User: Which surface of the target, a YcfA family protein from the Patescibacteria group, does this nanobody cover?
Target: MTKREKRLRKLFRNPKTVSFKELDSVLRSFKFEVRQPRSGSSHYVYTKGEIQVSVPFKRPYVKEVYVKRVLELIGGENSEEKS
Starting nanobody: QVKLQESGGGLVQPGGSLRLSCASSVPLSSIEYMGWYRQAPGKQRELVAGIYISGNTEYADSVKGRFTISRDDAKNTVFLQMNSLTTEDTAVYYCNAYRIEYGGLYNYWGQGTQVTVSS

Structure prediction before any mutation:
């Protein structure tokens, strides 16, 4: 099992214990580019083509809602049926 | 390629019950997550219930206590038991699955099954 597959499995199986670094690593491995937060913001903006997601930096873990959102975006690129 | 086939939809009176089935062409042990989504006319598709490979479940607030998601690995099937139905539950219900394969994340959808709650 590859590193990327292992990270994806963690996001699905342990979404409440995903660090910002772990989520960032997944997004970068799927070729998202990151933009640094604007002054006064904790939100990193990830883009890939028309897809965009904003993830606030938080320690020790990001909120589960952002983990699930990232999984939906990554999975949507490989959907077998238009939804 | 994963194929998902929904069944069990139909017409039911308010207060009634239905059980939806989603048969998978692959073992459920190879699927990280299966979920039921619904889309009513003029509304966006919304999550109804989901079940993870771990057995953990999640539900939309509007269906908690009325709907139960379950899985039967021997039948490669996920079920949605829907009780105490109201007209607000009328929608097309879609089965959804996520798999991790070939270094990627893949999302599969069924064709949908109509549920109509009407007197």
């Amino acid at each position: 099992m590859t590193k990327r597959e292992k990270r994806l499995r963690k996001l699905f199986r342990n979404p409440k214990t995903v660090s910002f670094k772990e989520l960032d690593s997944v997004l970068r491995s799927f070729k998202f580019e990151v933009r640094q937060p604007r002054s006064g913001s904790s939100h990193y903006v990830y883009t890939k083509g028309e897809i965009q997601v904003s993830v606030p930096f938080k320690r020790p873990y990001v909120k589960e809602v952002y983990v699930k959102r990232v999984l939906e975006l990554i999975g949507g690129e490989n959907s077998e049926e238009k939804s | 390629q994963v194929k998902l086939q929904e069944s069990g939809g139909g017409l039911v009176q308010p207060g009634g019950s239905l059980r939806l089935s989603c048969a998978s062409s692959v073992p459920l042990s190879s699927i990280e997550y299966m979920g039921w989504y619904r889309q009513a006319p003029g509304k966006q598709r919304e999550l109804v219930a989901g079940i993870y490979i771990s057995g953990n479940t999640e539900y939309a607030d509007s269906v908690k206590g009325r709907f139960t998601i379950s899985r039967d690995d021997a039948k490669n099937t996920v079920f949605l038991q829907m009780n105490s139905l109201t007209t607000e539950d009328t929608a097309v219900y879609y089965c959804n699955a996520y798999r991790i394969e070939y270094g990627g994340l893949y999302n599969y959808w069924g064709q949908g099954t109509q549920v109509t709650v009407s007197s």

Reply: It covers a mostly helical face, where the target's Leu8, Phe12 and Leu71 form a hydrophobic patch bordered by Arg4, Arg9, Arg13 and Lys68. The binder's CDR3 also runs along a short target strand around Glu80. Numbering is sequential along each chain, not an antibody scheme. All structures and outcomes here are computed, not measured, with each effect drawn from comparing predicted interfaces. Each step edits the template, the best binder so far.

User: Is p.Glu58Gly with p.Ile100Pro favourable for binding?

Reply: No, it is predicted to be very unfavourable. In the template, Glu58 in CDR2 forms a salt bridge with target Lys68, and Ile100 in CDR3 rests against target Glu5, Leu8 and Arg9. The variant has no reliable placement, but losing the charge and constraining the loop could both hurt.

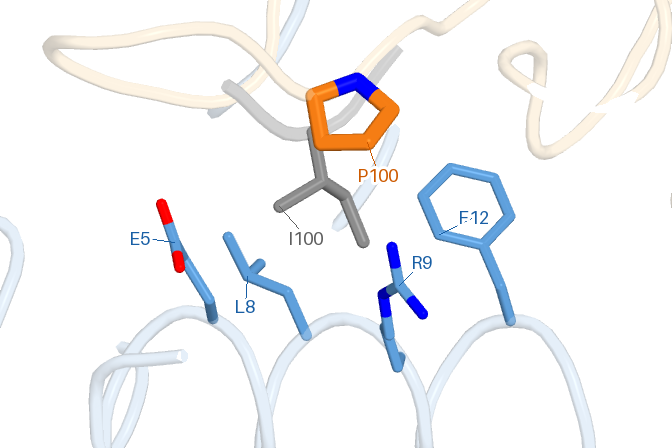
The edit p.Ile100Pro, overlaid on the template's pose, with the old side chain gray, the new one orange, and target Glu5, Leu8, Arg9 and Phe12 blue. In every panel, a dashed line is a polar contact in that particular model; the text follows the consensus of the predictions, so the two can differ.

User: Does p.Gly104Glu with p.Asn107Trp weaken or strengthen the association?

Reply: It weakens it greatly in the model. Within CDR3, Glu104 gains a salt bridge to target Arg4 and a hydrogen bond to Asn78. However, Trp107 lies against target Glu72 and Gly75 without Asn107's backbone bond to Glu80, and binder Tyr102 loses its bond to target Glu5. The bulky ring may disrupt the strand pairing.

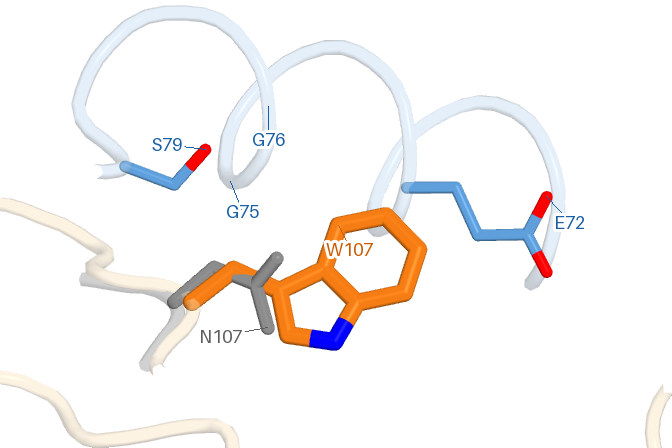
The edit p.Asn107Trp beside target Glu72, Gly75 and Ser79.

User: Should p.Asn107Pro with p.Tyr108Trp go into affinity maturation?

Reply: No, the pair is expected to undermine binding. Pro107 touches target Gly75, Asn78 and Ser79, but the backbone bond to Glu80 disappears, plausibly because proline has no amide hydrogen. Trp108 also gives up Tyr108's contact with that glutamate.

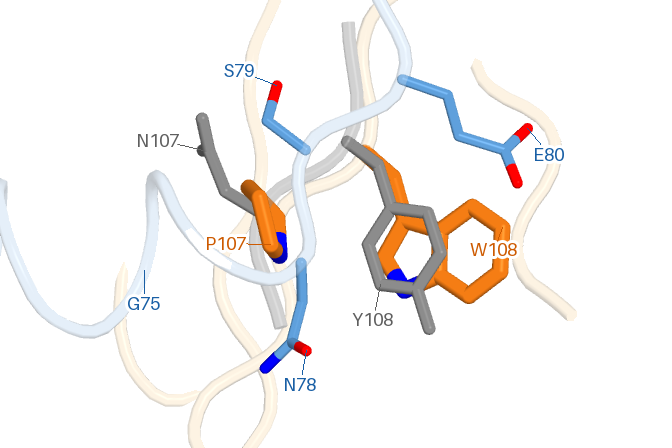
The edits p.Asn107Pro and p.Tyr108Trp near target Gly75, Asn78, Ser79 and Glu80.

User: After p.Tyr98Met with p.Gly104Ala, does the binder bind more or less avidly?

Reply: More avidly, by prediction, so this becomes the template. In CDR3, Tyr98 touches target Phe12 and Gly75, whereas Met98 reaches Phe12, Leu71 and Glu72. Binder Tyr33 and framework Tyr37 gain hydrogen bonds to target Lys68. Flexible methionine may let the surfaces settle together, though Ala104, which only grazes the target, could contribute.

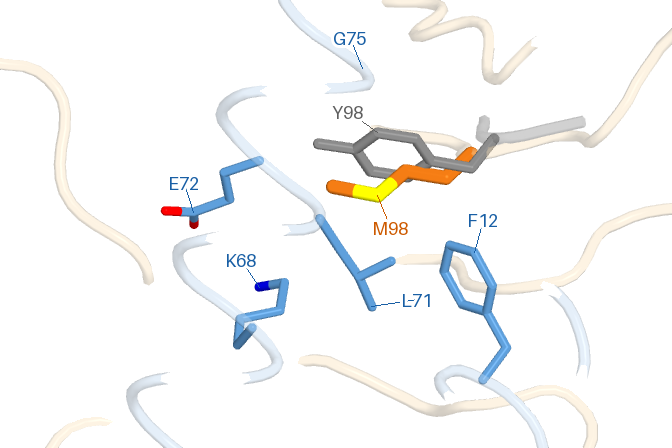
The edit p.Tyr98Met among target Phe12, Lys68, Leu71 and Glu72.

User: Is p.Gly103Ala with p.Asn107Ser a favourable change?

Reply: Yes, it is computed to be favourable, and both edits carry forward. Ala103 keeps the backbone bond to target Arg4 and adds contact with Thr2. Ser107 drops asparagine's hydrogen bond to target Gly75, but pairs its backbone with Glu80 as well as Asn78. The binder's framework gains contacts with target Glu72 and Glu81. A smaller side chain may ease strand pairing.

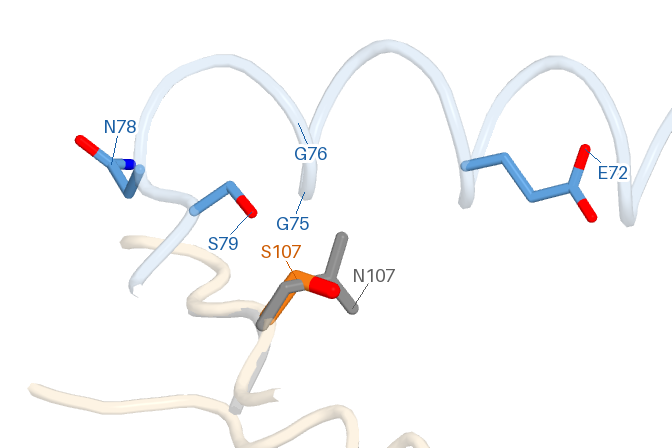
The edit p.Asn107Ser beside target Gly75, Asn78 and Ser79.

User: Does p.Tyr33Phe with p.Ile100Val strengthen or weaken the association?

Reply: It sharply weakens the predicted association, leaving no trustworthy pose. Tyr33 in CDR1 contacts target Phe12 and hydrogen-bonds to Lys68, and phenylalanine lacks its hydroxyl. Valine may also underfill Ile100's place against target Glu5, Leu8, Arg9 and Phe12.

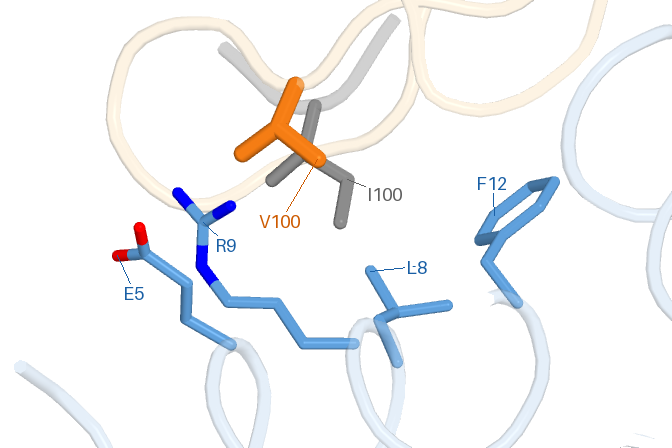
The edit p.Ile100Val on the template's pose, with target Glu5, Leu8, Arg9 and Phe12.

User: Does p.Met98Lys with p.Ile100Phe belong in affinity maturation?

Reply: No, modelled binding suffers badly, and the placement is uncertain. Lysine would bring charge to Met98's hydrophobic contacts with target Phe12 and Leu71, while phenylalanine may fit poorly where Ile100 meets the target helix.

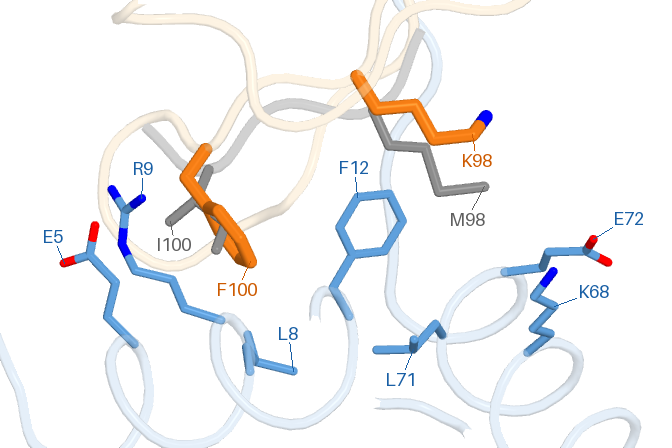
The edits p.Met98Lys and p.Ile100Phe near target Leu8, Arg9, Phe12 and Leu71.

User: With p.Tyr33Leu and p.Ile100Leu, is binding more or less avid?

Reply: Far less avid, the model suggests, so the template stays. Leu33 keeps target Phe12 but loses Lys68, and Leu100 keeps Glu5, Leu8 and Arg9 but loses Phe12. Binder Tyr37 also lets go of target Lys68 and Glu72. Hydrophobicity alone seems insufficient without the matching shape or hydroxyl.

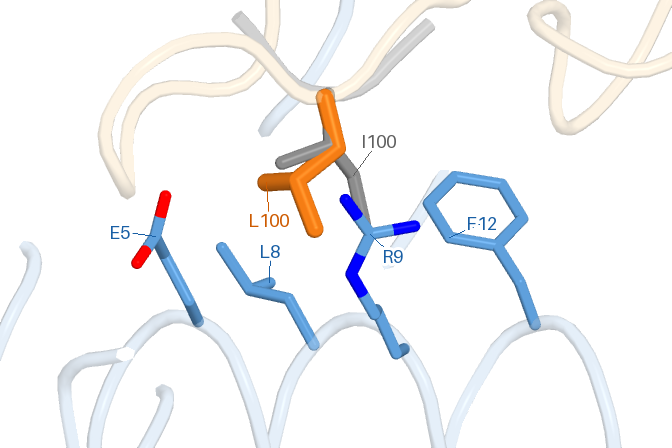
The edit p.Ile100Leu against target Glu5, Leu8, Arg9 and Phe12.

User: Would p.Glu58Phe with p.Leu105Phe be favourable?

Reply: No, the prediction is strongly unfavourable, with no dependable arrangement. Phe58 cannot form the salt bridge with target Lys68. Leu105 in CDR3 nestles among target Leu8, Phe12, Leu71, Ile74 and Gly75, where a ring may be too large.

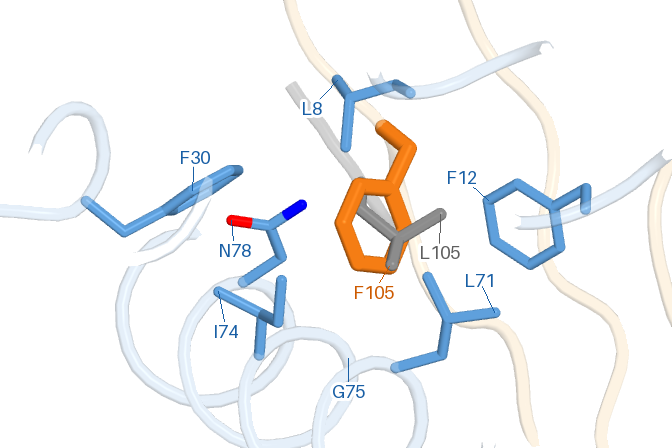
The edit p.Leu105Phe among target Leu8, Phe12, Leu71, Ile74 and Gly75.

User: Do p.Glu32Phe and p.Asn56Leu weaken or strengthen the association?

Reply: They weaken it severely in the model, which cannot place the binder with confidence. Glu32 in CDR1 touches target Phe12 and forms salt bridges with Arg9 and Arg13, whereas Asn56 in CDR2 only brushes Arg13 and Pro15. Removing the acid looks the likelier cause.

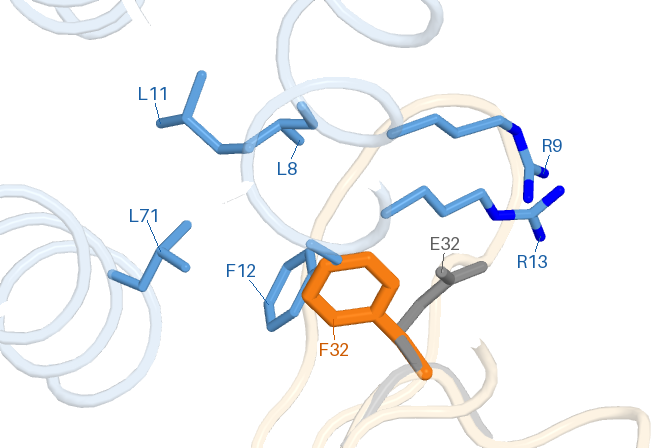
The edit p.Glu32Phe on the template's pose, with target Arg9, Phe12 and Arg13.

User: Should affinity maturation include p.Glu32Lys with p.Tyr106Ile?

Reply: No, a large loss of binding is predicted, again without a reliable pose. Lys32 would face the target's two arginines with a like charge. Ile106 also replaces the CDR3 ring that rests on target Asn78.

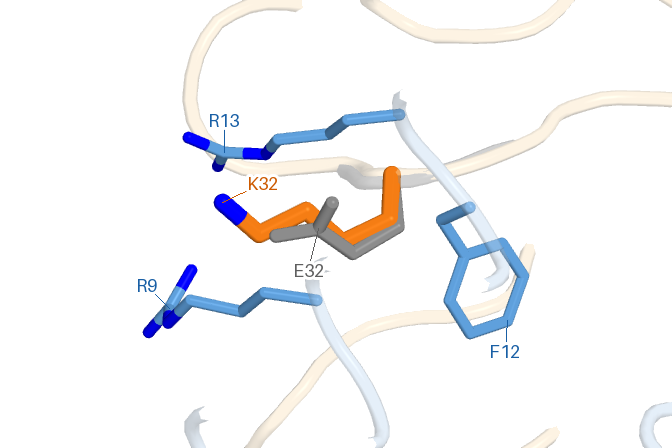
The edit p.Glu32Lys on the template's pose, with target Arg9, Phe12 and Arg13.

User: After p.Tyr33Arg with p.Asn56Leu, does it bind more or less avidly?

Reply: Less avidly, as computed, so neither edit is kept. Arg33 retains target Phe12 and trades Lys68 for a salt bridge with Glu72, while Leu56 meets Pro15 and Lys68. However, binder Tyr37 and Glu58 lose their bonds to that lysine. The new salt bridge apparently cannot repay the broken network.

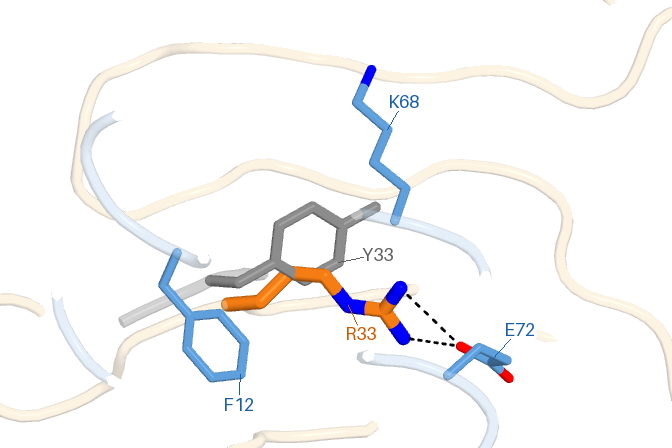
The edit p.Tyr33Arg near target Phe12, Lys68 and Glu72.

User: Is p.Ser54Val with p.Ala103Leu favourable?

Reply: No, it is modelled as unfavourable. Val54 in CDR2 presses more closely on target Arg13, and Leu103 adds Glu5 to alanine's contacts. Elsewhere, binder Tyr52 loses target Pro15, Ile100 loses Glu5, and Ser107 loses its backbone bond to Asn78. The extra bulk may displace the loops.

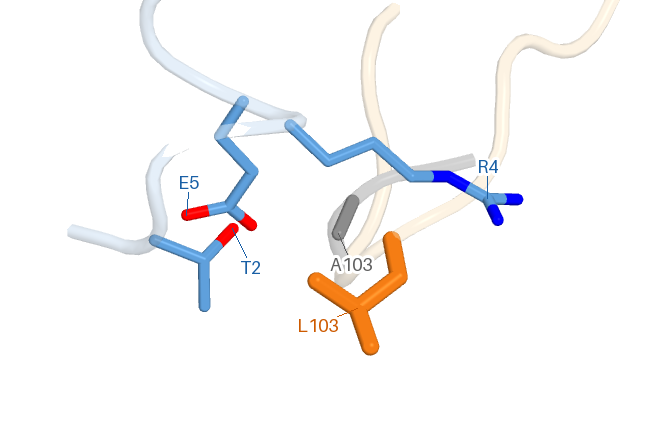
The edit p.Ala103Leu beside target Thr2, Arg4 and Glu5.

User: Does p.Ile31Leu with p.Ala104Glu weaken or strengthen the association?

Reply: It strengthens the predicted association and becomes the template. Position 31 in CDR1 makes no lasting target contact either way. Ala104 only skims the target, whereas Glu104 forms a salt bridge with its Arg4. That is the likelier benefit, and it suggests Trp107 was the problem when Glu104 appeared earlier, though neither edit is tested alone.

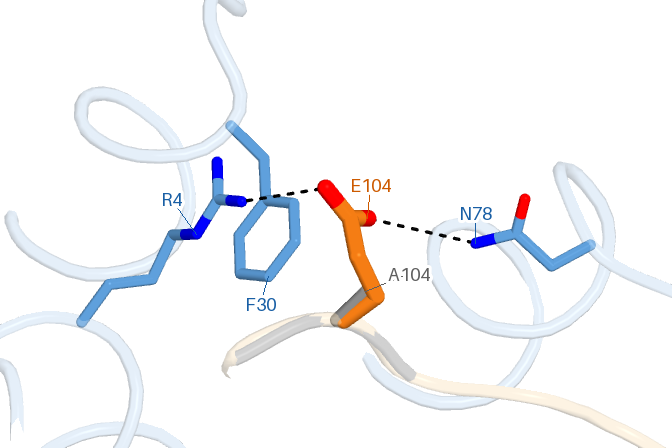
The edit p.Ala104Glu near target Arg4, Phe30 and Asn78.

User: Should p.Arg99Met with p.Tyr106Phe go into affinity maturation?

Reply: It is optional, as predicted binding hardly moves, and the template stands. Position 99 in CDR3 has no steady target contact, and Phe106 rests on target Asn78 as tyrosine does. Binder Tyr37 loses its bond to target Lys68 and Met98 loses Leu71, at no evident cost.

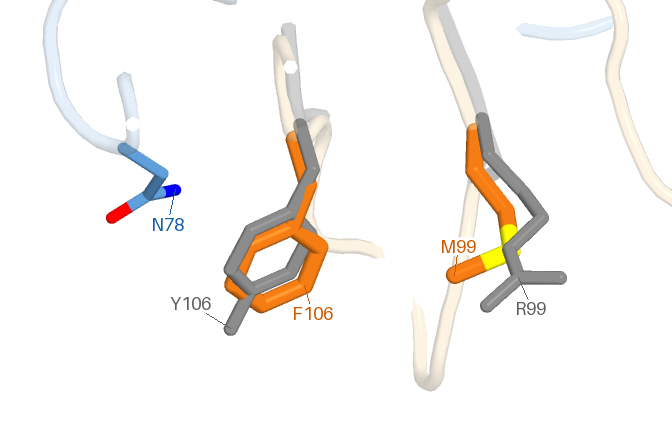
The edits p.Arg99Met and p.Tyr106Phe, with target Asn78.

User: With p.Ser54Thr and p.Ala103Gly, is binding more or less avid?

Reply: Neither, according to the model, so the template is unchanged. Thr54 touches target Arg13 as serine does in this template, and Gly103 keeps the backbone bond to Arg4. The methyl of Ala103 seems dispensable, hinting that Ser107 mattered more when they arrived together.

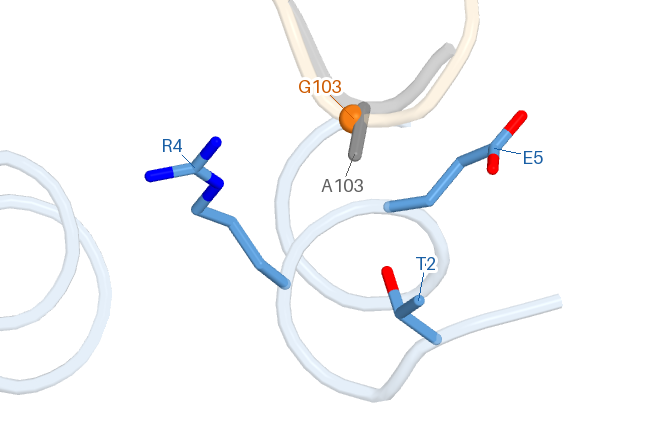
The edit p.Ala103Gly beside target Thr2, Arg4 and Glu5.

User: Is p.Tyr102Gly with p.Tyr106Phe favourable?

Reply: It is predicted to be neutral and is not carried forward. Position 102 in CDR3 only grazes target Glu5, with or without its ring. Phe106 again keeps target Asn78, so the hydroxyl there appears unnecessary.

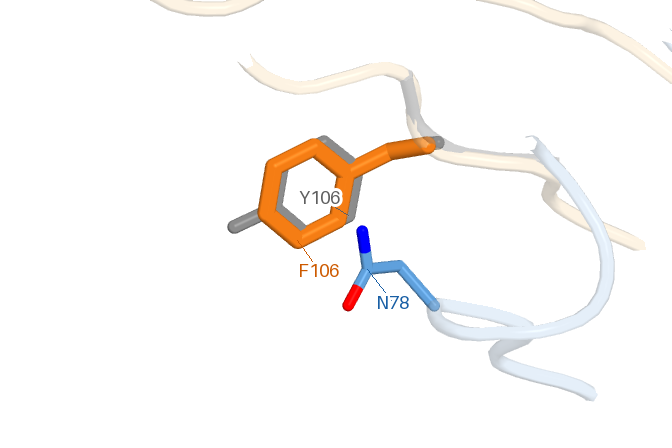
The edit p.Tyr106Phe against target Asn78.

User: Does p.Met98Leu with p.Ser107Asn strengthen or weaken the association?

Reply: It weakens the computed association greatly. Leu98 keeps target Phe12 but loses Leu71 and Glu72, and binder Tyr37 also loses its packing on Glu72. Asn107 preserves serine's contacts and adds a backbone bond to target Asn78, so leucine's shorter, branched chain is the more obvious suspect.

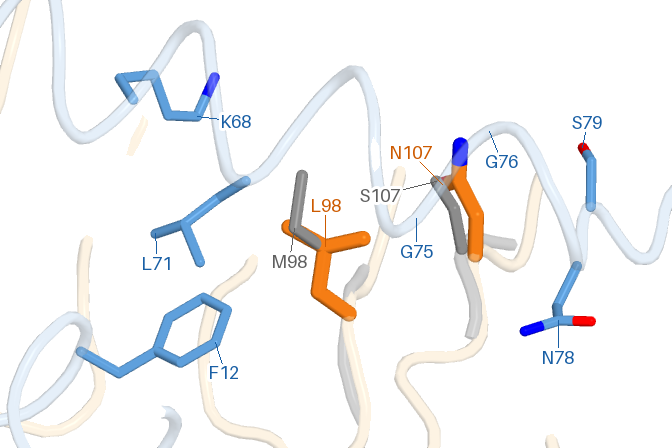
The edits p.Met98Leu and p.Ser107Asn near target Phe12, Leu71, Gly75 and Asn78.

User: Should p.Glu32Met with p.Leu105Tyr enter affinity maturation?

Reply: No, expected binding falls steeply, and no convincing pose emerges. Methionine cannot make Glu32's salt bridges with target Arg9 and Arg13, and tyrosine may overfill Leu105's hydrophobic site.

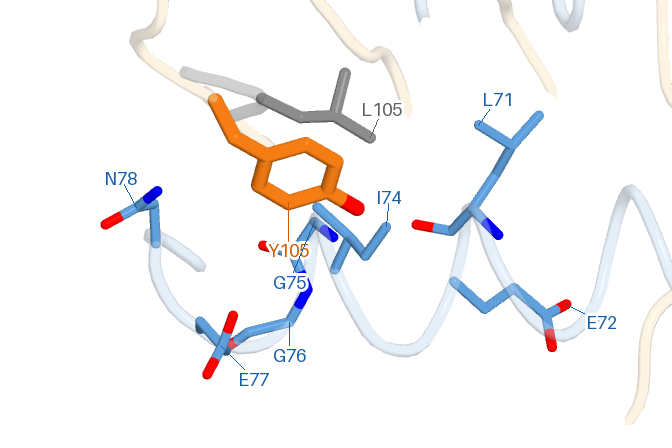
The edit p.Leu105Tyr on the template's pose, with target Leu71, Ile74, Gly75 and Asn78.

User: Which design is best overall?

Reply: The template carrying p.Ile31Leu, p.Tyr98Met, p.Gly103Ala, p.Gly104Glu and p.Asn107Ser. It is predicted to bind far better than the start, with a confidently modelled interface.
Its sequence: QVKLQESGGGLVQPGGSLRLSCASSVPLSSLEYMGWYRQAPGKQRELVAGIYISGNTEYADSVKGRFTISRDDAKNTVFLQMNSLTTEDTAVYYCNAMRIEYAELYSYWGQGTQVTVSS

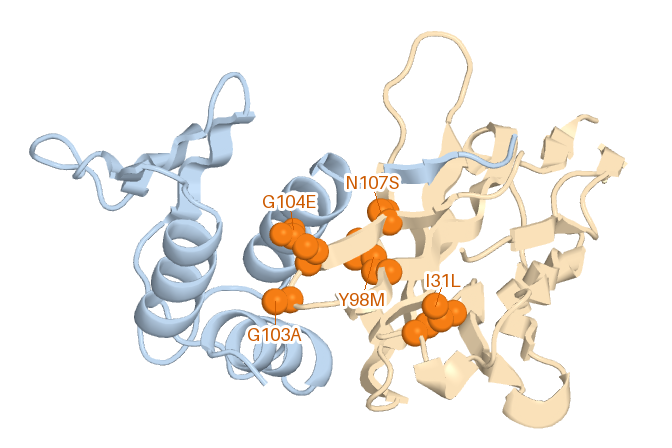
The whole final complex, with the target pale blue, the binder pale orange, and side chains that differ from the start as orange spheres.

User: What does this target want from a binder?

Reply: The predictions favour a closely fitted hydrophobic centre, with binder Met98, Ile100 and Leu105 covering the target's Leu8, Phe12 and Leu71. Around it, they favour acids facing the target's bases: Glu32 at Arg9 and Arg13, Glu58 at Lys68, and Glu104 at Arg4. Binder Tyr33 and Tyr37 supply hydrogen bonds to target Lys68, and a small Ser107 suits backbone pairing with target Glu80. Binder positions 99 and 102 look tolerant, 106 accepts either tyrosine or phenylalanine, and 103 does well with glycine or alanine.

The predictions argue against removing the acids at binder positions 32 and 58, replacing Tyr33, Met98 or Ile100 even with similar residues, putting a ring at 105, or putting proline or tryptophan at 107. Because every step pairs two edits, each single-position preference remains an inference.